Interviewer: The target is a restriction endonuclease from Bacillales, possibly just one domain of it: MVFRFFKKEDKEQQTHSTSLTHIFQPEGSAQTDAKLVQIIAHLDECKSNDFNYLVEKLVQRLGFDTQIIDGIHDSGIDIIGFQQQKKVLAVQCKAWNPKRNTNPLDKKEVLAFKGKTMSDGYENSLFVTTHYFTKPALDEASDNFFLIDRRILHDLLATYFPKEFSEAFYYETLKELKACPTCQKGKLIRLYSKNKRTYYTLCERCQGYHPCS

The starting design is a 92-residue minibinder: MEDEIKELFEEMEKYSRKMFKLEREIRKSKGDKEKQKEKYDELLKYFVKFNKVAFKLYRQADQFDSDDDRSKFIIAYFEQYRGFEKMEKLVS

Predicted complex (target, then binder):
């Protein structure tokens, strides 16, 4: 049911690392979700509603039908995952900015959610954050209680939303580049010509060719 | 250059070469939509691997030995991103 992305395995990584591609079913030319691109590009500052949207889409790619739970009537569970119309997954989402909140999520946060999901009888539970967990919090993970920190979240986004992740990452790299002097809207990308053994510059927006120097 | 960064560059280059080979195969399969789709699905698999490595390198960009290494990374990344976009348009 839940793909093996959270379980510890013998680290012959290549053995079944490609099983994720079995679930991943791109339409090949499937349209990019612009809302996801924006959320991923601003992940550190995203609001709880946007983060819940992102995590819901991720859980759907993992093979679940989903329902987002509005906050007050079931605090501690933000998303419910279904298989064959049965509630099988509980998800909690915490969008914490590491620059603004330097303390990782602790054992108390994690145990509160774990206790709730065990009491409610969910087969699997998932705690997702844009931050990190303390070591004592990580020790609470088990075969049916999964913790997704910032590093794992980025890996999952790159795996299940490769186009949205790549586009968001592309725009992040553009921020370091100079504005095109011709169109004033695009950024100049420095490229190398193997044939000419020299650099040249191209505007990513207007496609104008610019000599370097 | 730290051994970890060197390994990541080598992985990035490996995936780059596999992607370029697949892109040629897609272009050569024009008129055979099933073959193009098969090769595109494989290309997407390597694009995922490429992006994971590229992201890891980007997060360590201030640890590169020189500005030349940063430039090489940026060039390789944009070449692959643009190459993938061209293939997506071709098979759509």
């Amino acid at each position: 049911m839940v793909f093996r992305f959270f379980k510890k395995e013998d680290k012959e990584q290549q053995t079944h690392s490609t099983s994720l591609t079995h679930i991943f079913q791109p339409e090949g030319s499937a349209q990019t979700d612009a809302k996801l691109v924006q959320i991923i590009a601003h992940l550190d500052e995203c609001k709880s509603n946007d983060f819940n949207y992102l995590v819901e889409k991720l859980v759907q790619r993992l093979g679940f039908d989903t329902q987002i739970i509005d906050g007050i009537h079931d605090s501690g569970i933000d998303i419910i995952g279904f298989q064959q119309q049965k509630k099988v997954l509980a998800v909690q989402c915490k969008a914490w900015n590491p620059k603004r909140n330097t303390n990782p999520l602790d054992k108390k946060e994690v145990l509160a959610f774990k206790g709730k999901t065990m009491s409610d009888g969910y087969e699997n539970s998932l705690f997702v954050t844009t931050h990190y967990f303390t070591k004592p919090a990580l020790d609470e993970a088990s075969d049916n209680f999964f913790l997704i920190d910032r590093r794992i979240l980025h890996d999952l986004l790159a795996t299940y939303f490769p186009k949205e992740f790549s586009e968001a990452f592309y725009y992040e790299t553009l921020k370091e580049l100079k504005a095109c002097p011709t169109c004033q809207k695009g950024k100049l990308i420095r490229l190398y010509s193997k044939n000419k053994r020299t650099y040249y510059t191209l505007c990513e927006r207007c496609q104008g060719y610019h000599p370097c120097s | 250059m730290e051994d970890e960064i060197k390994e990541l560059f080598e992985e990035m280059e490996k995936y780059s070469r596999k992607m370029f080979k697949l892109e040629r195969e897609i272009r050569k399969s024009k008129g055979d939509k099933e073959k193009q789709k098969e090769k595109y699905d494989e290309l997407l698999k390597y694009f995922v691997k490429f992006n994971k490595v590229a992201f890891k390198l980007y997060r360590q960009a201030d640890q590169f030995d020189s500005d030349d290494d940063r430039s090489k990374f940026i060039i390789a990344y944009f070449e692959q991103y643009r190459g993938f976009e061209k293939m997506e348009k071709l098979v759509s």

How does it sit?

Designer: Its second and third helices lie mainly against the target's helical stretch from R150 to L174, with the third also reaching the strand around I189 to L191. All structures and outcomes here are computed, not measured, with each effect resting on a model's assessment of the interface.

Interviewer: How would you categorise the predicted effect of the first candidate, K56R+F78R?

Designer: Affinity-enhancing. On the binder's third helix, F78 touches the target's Y170, L174 and I189. Arginine keeps Y170 and hydrogen-bonds to T173, including its backbone, as the binder settles differently. Position 56 has no steady contact either way, so R78 seems the likelier cause, though it isn't isolated. This becomes the working design.

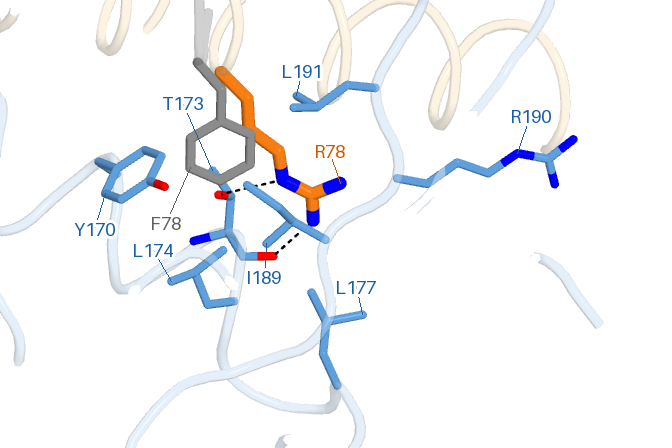
F78R near the target's Y170, T173 and I189, with the old side chain gray, the new orange and target residues blue. Throughout, dashed lines are the polar contacts of just the one model drawn; the text counts only contacts that most of the models share.

Interviewer: Is predicted binding enhanced by I74L?

Designer: Yes, greatly. Both side chains rest against the target's T173 from the third helix, while the binder's K52 gains contact with T159 and its R78 with I189. Leucine branches further from the backbone and suits helices better, which may improve the fit. L74 carries forward.

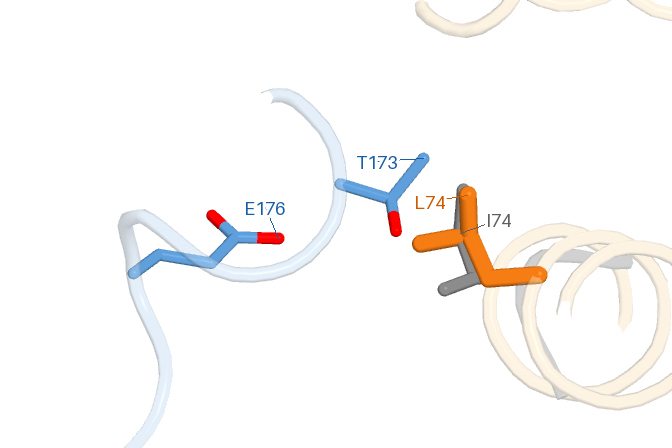
I74L beside the target's T173 and E176.

Interviewer: Weaker or stronger in the model: L74R+E88R?

Designer: Much weaker. R74 only grazes the target's T173, and the binder's R78 loses a hydrogen bond there. Further along the third helix, R88 replaces a salt bridge to the target's K163 with a meeting of positive charges. Either replacement could be responsible.

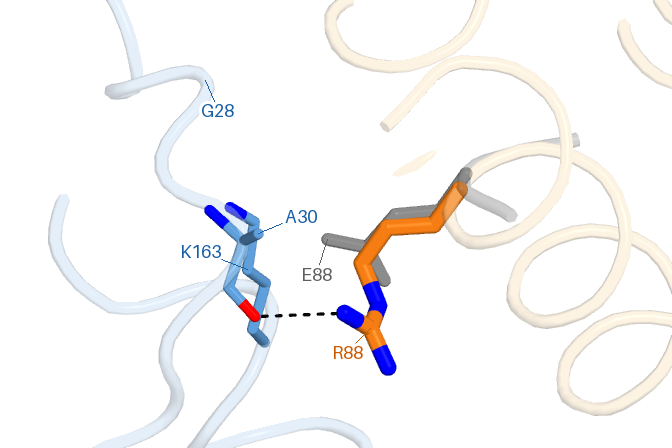
E88R with the target's G28, A30 and K163.

Interviewer: Does Y40F+E79K strengthen predicted binding?

Designer: No, it gets far weaker. Without its hydroxyl, the binder's residue 40 on the second helix loses a hydrogen bond to the target's G28 backbone. On the third helix, K79 gives up glutamate's contacts with L191 and Y192, including a backbone hydrogen bond. The binder also moves, and the two effects can't be separated.

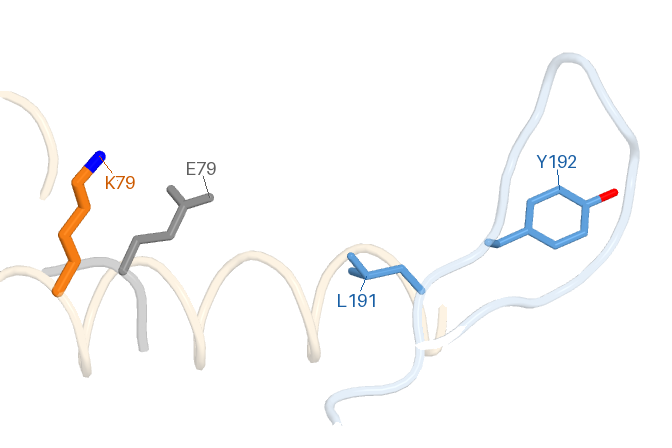
E79K beside the target's L191 and Y192.

Interviewer: Would you expect K52E+E79K to help the binder engage?

Designer: No, it should hinder it badly. The second helix's K52 lies against the target's D155, A158 and T159. Glutamate loses them all, perhaps repelled by D155. In the shifted complex, K79 keeps the Y192 backbone bond but not the packing. E79K is common to both setbacks, making it suspect without proving it harmful.

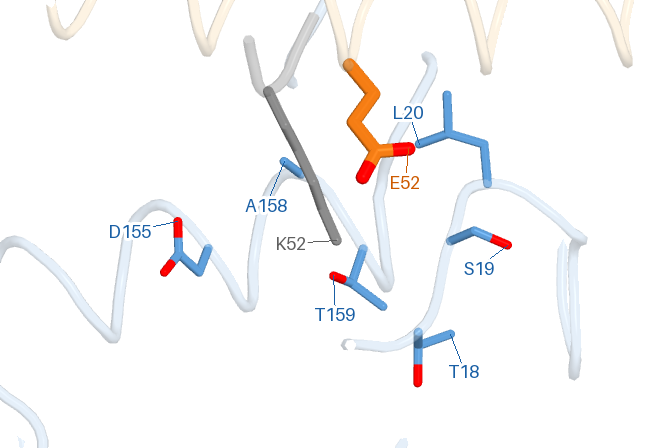
K52E near the target's D155, A158 and T159.

Interviewer: Which predicted category fits R59E+E79Q?

Designer: Affinity-enhancing. The second helix's R59 sits near the target's R150, a like charge, and glutamate turns that into a salt bridge. Q79 preserves the contacts with L191 and Y192. The charge reversal is the natural explanation, though it isn't tested alone. Both replacements join the working design.

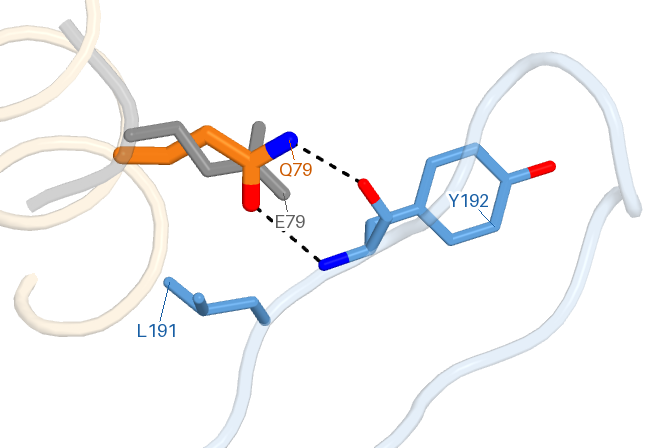
E79Q with the target's L191 and Y192.

Interviewer: Does the model show enhanced binding with K52I?

Designer: No, it is essentially unaltered. Isoleucine still touches the target's D155 but loses A158 and the hydrogen bond to T159, which the binder's V48 now contacts. That bond and the positive charge appear dispensable. The working design keeps lysine.

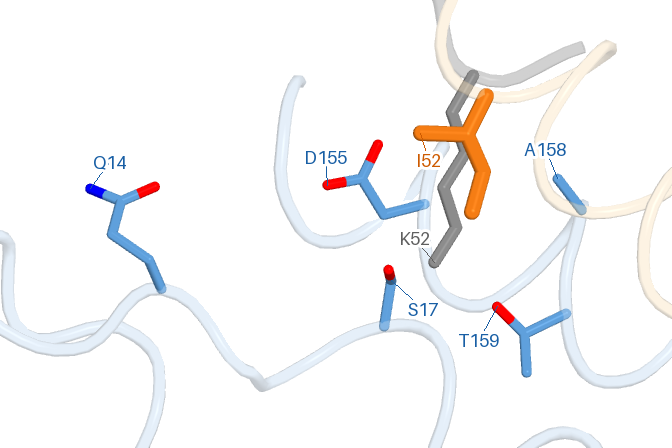
K52I near the target's D155, A158 and T159.

Interviewer: Is D41N+K52Y predicted to be weaker or stronger?

Designer: Weaker. N41, on the second helix, merely brushes the target's G28, where aspartate had no steady contact. Y52 retains only A158, and the binder's Y58 loses its hydrogen bond to E172. A bulky ring may fit poorly at 52, although N41 could contribute.

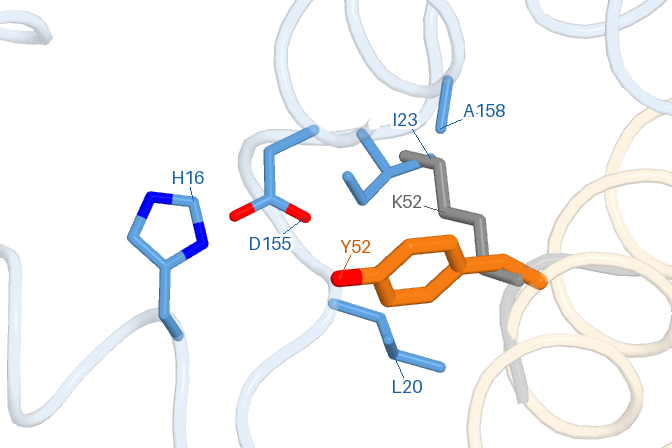
K52Y near the target's D155 and A158, with the old binder laid onto the new pose.

Interviewer: Does F55L strengthen binding in the prediction?

Designer: No, binding gets far weaker. F55 projects from the second helix onto the target's H154, F165 and F169. Leucine no longer reaches F169, the binder shifts, and its E59 loses the salt bridge to R150. This lone replacement suggests that the aromatic cluster needs a broad ring to seat the helix.

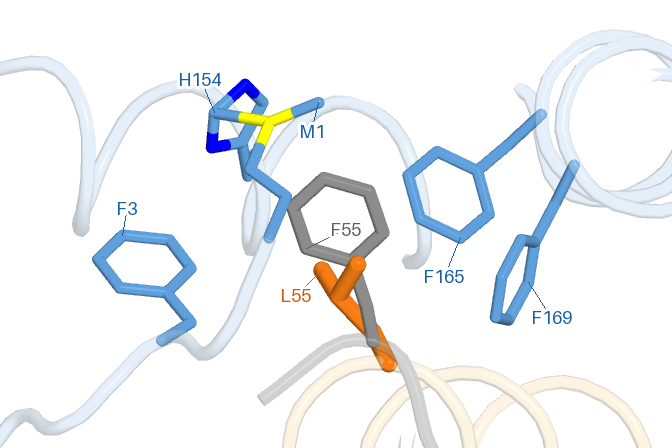
F55L among the target's H154, F165 and F169.

Interviewer: Should E59F+L74N help engagement?

Designer: No, it is expected to hinder it severely. F59 trades the salt bridge with the target's R150 for a glancing contact with F169. N74 still meets T173, but is more polar and less suited to a helix than leucine. Both changes plausibly cost something.

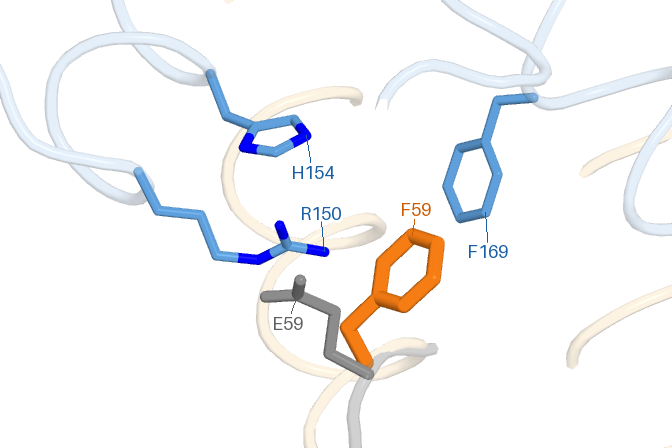
E59F near the target's R150, H154 and F169.

Interviewer: How does the model categorise E88D?

Designer: Affinity-neutral. The shorter aspartate loses its packing against the target's K163 but holds the salt bridge, suggesting that charge matters more than length here. E88 stays.

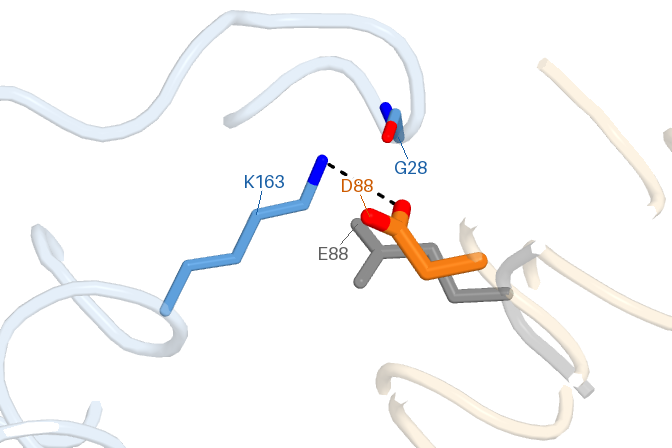
E88D with the target's G28 and K163.

Interviewer: Is computed binding enhanced by Y58R+I75Q?

Designer: No, it is about the same. On the second helix, R58 keeps tyrosine's contact with the target's F169 and forms a salt bridge to E172, but approaches the positive R150. On the third, Q75 exchanges packing against R190 and Y199 for a hydrogen bond to R190's backbone. The binder moves, and gains may offset losses. Neither is kept.

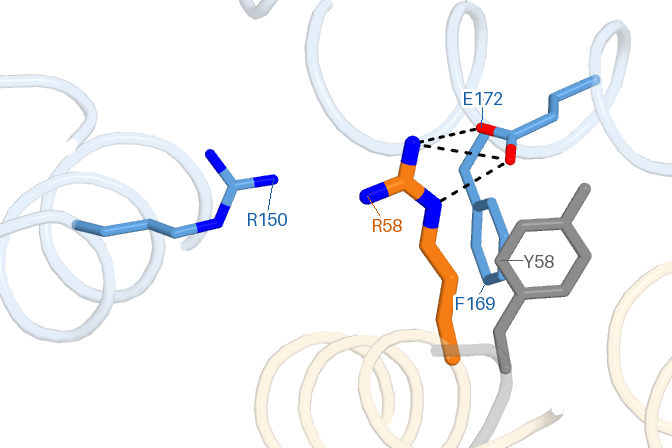
Y58R among the target's R150, F169 and E172.

Interviewer: Weaker or stronger, as predicted, with Y81L+R82E?

Designer: Far weaker, and the binder adopts a different pose. On the third helix, Y81 spans the target's S166, E167 and Y170, while leucine reaches only Y170. R82 lies along Y170, I189 and L191, and glutamate loses them all. Long side chains seem useful around Y170, but the blame can't be divided.

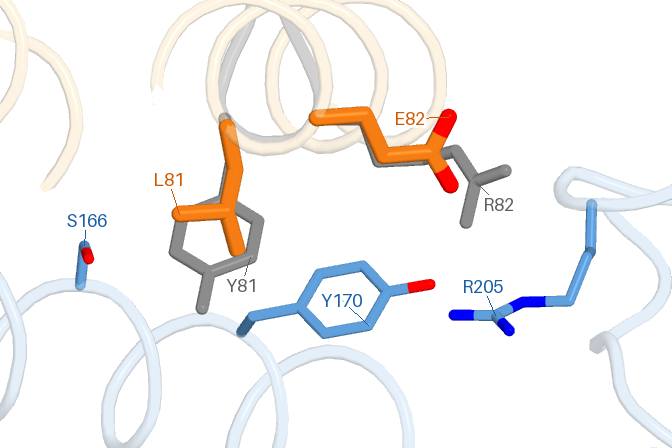
Y81L+R82E near the target's S166, Y170 and R205, with the old binder laid onto the new pose.

Interviewer: Does K52L+R78T strengthen modelled binding?

Designer: No, it weakens it sharply. L52 keeps the target's D155 and A158 but not the T159 bond. T78 touches Y170, L174 and E204, losing I189 and the hydrogen bonds to T173. The binder slides, breaking its E59 salt bridge. Since isoleucine is tolerated at 52, I suspect the short threonine.

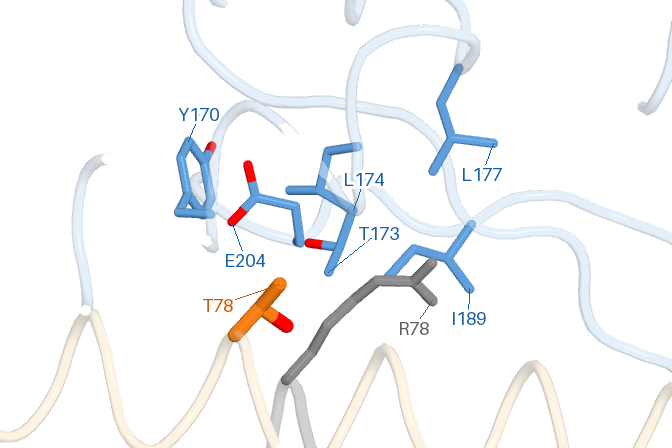
R78T near the target's Y170, T173, L174 and E204.

Interviewer: Would you expect A54E+Y77F to help?

Designer: No, it should hinder engagement greatly. The second helix's small A54 fits against the target's F169, which the larger, charged glutamate hardly contacts. On the third helix, F77 keeps F169 and Y170 and adds L174, but lacks the hydroxyl that bonds to S166's backbone. Either could explain the binder's displacement, which also draws its F55 off F169.

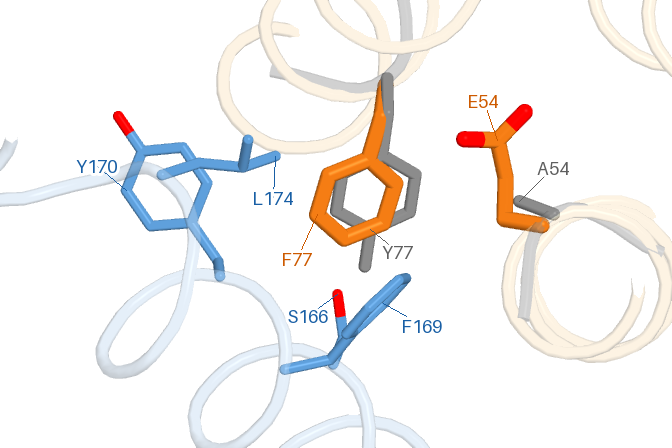
Y77F+A54E near the target's S166, F169 and Y170, with the old binder laid onto the new pose.

Interviewer: What is the predicted category for N51S+Y81N?

Designer: Affinity-reducing. The second helix's N51 rests on the target's F165 and S166, whereas serine only skims F165 and F169. N81 keeps Y170 but loses S166 and E167, and the binder shifts. Both side chains shrink, probably leaving the surface around S166 poorly covered.

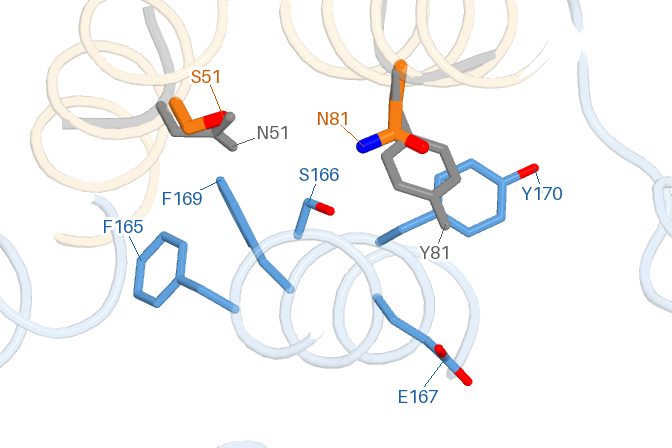
Y81N+N51S near the target's F165, S166, E167 and Y170.

Interviewer: Is binding predicted to be enhanced by R78H+Q79Y?

Designer: No, it is essentially unchanged. H78 still contacts the target's Y170 and I189 and hydrogen-bonds to T173, though not to its backbone. Y79 loses Y192 and scarcely meets L191. Histidine apparently covers much of arginine's role, and the contacts at 79 seem expendable in this pairing. Neither carries forward.

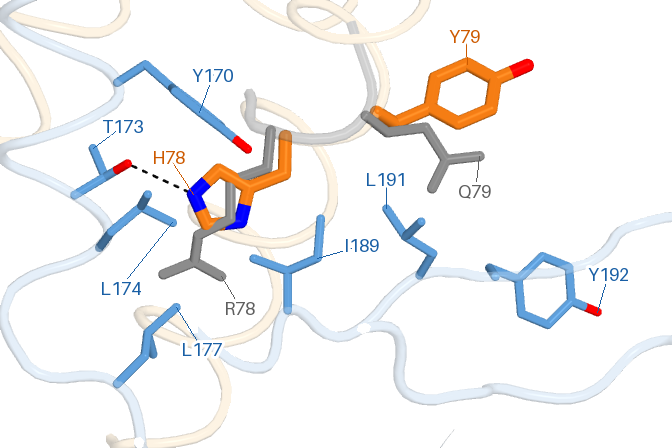
R78H+Q79Y near the target's Y170, T173, I189, L191 and Y192.

Interviewer: Weaker or stronger by the model: Y40P+F47M?

Designer: Much weaker. In the working design, Y40 only brushes the target's K163, and proline has no steady contact. M47 loses most of phenylalanine's contact with S166, and the binder moves. These small losses hardly explain the drop, but proline may distort the second helix.

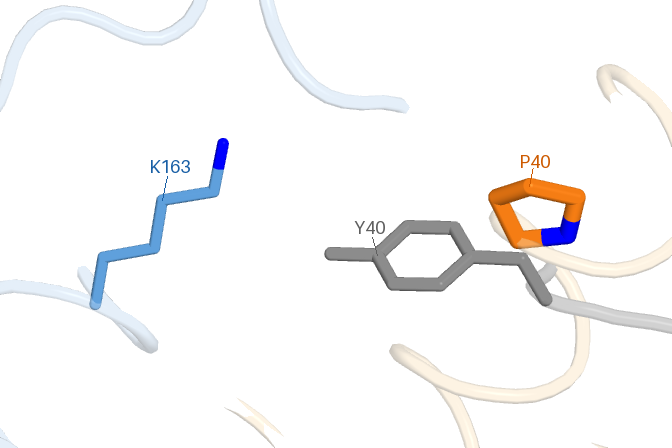
Y40P near the target's K163.

Interviewer: Which design is best overall?

Designer: The one carrying K56R+R59E+I74L+F78R+E79Q, predicted to bind far better than the start, with a confidently modelled interface: MEDEIKELFEEMEKYSRKMFKLEREIRKSKGDKEKQKEKYDELLKYFVKFNKVAFRLYEQADQFDSDDDRSKFLIAYRQQYRGFEKMEKLVS

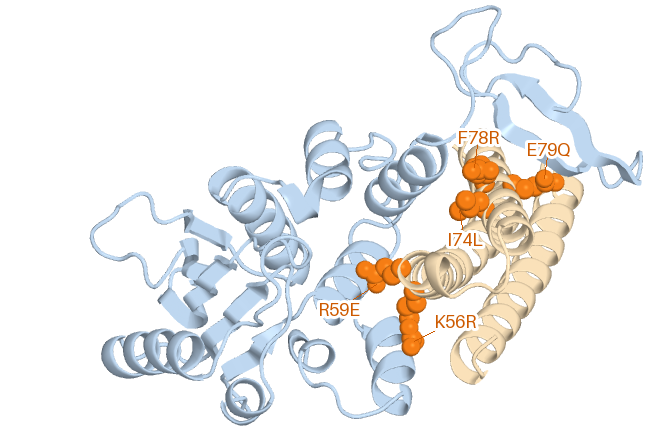
The final complex, with the target pale blue, the binder pale orange and side chains differing from the start as orange spheres.

Interviewer: What does this target want from a binder?

Designer: The predictions favor two helices covering the target's F165 to T173. The clearest evidence, from single replacements, is for phenylalanine at binder position 55, against H154, F165 and F169, and leucine at 74, against T173.

Paired replacements suggest the rest. They favor acidic residues at 59 and 88, facing the target's R150 and K163, and arginine or histidine at 78, able to reach I189 and bond to T173. They also support keeping the binder's small A54, its N51, and its large Y77, Y81 and R82 around the target's S166 and Y170. Positions 58, 75 and 79 allow some variation, and 52 accepts isoleucine.

The predictions argue against leucine at 55 and, less certainly, like charges facing each other, lysine at 79, tyrosine at 52, shorter side chains at 78 or 81 that lose those contacts, and proline within the second helix.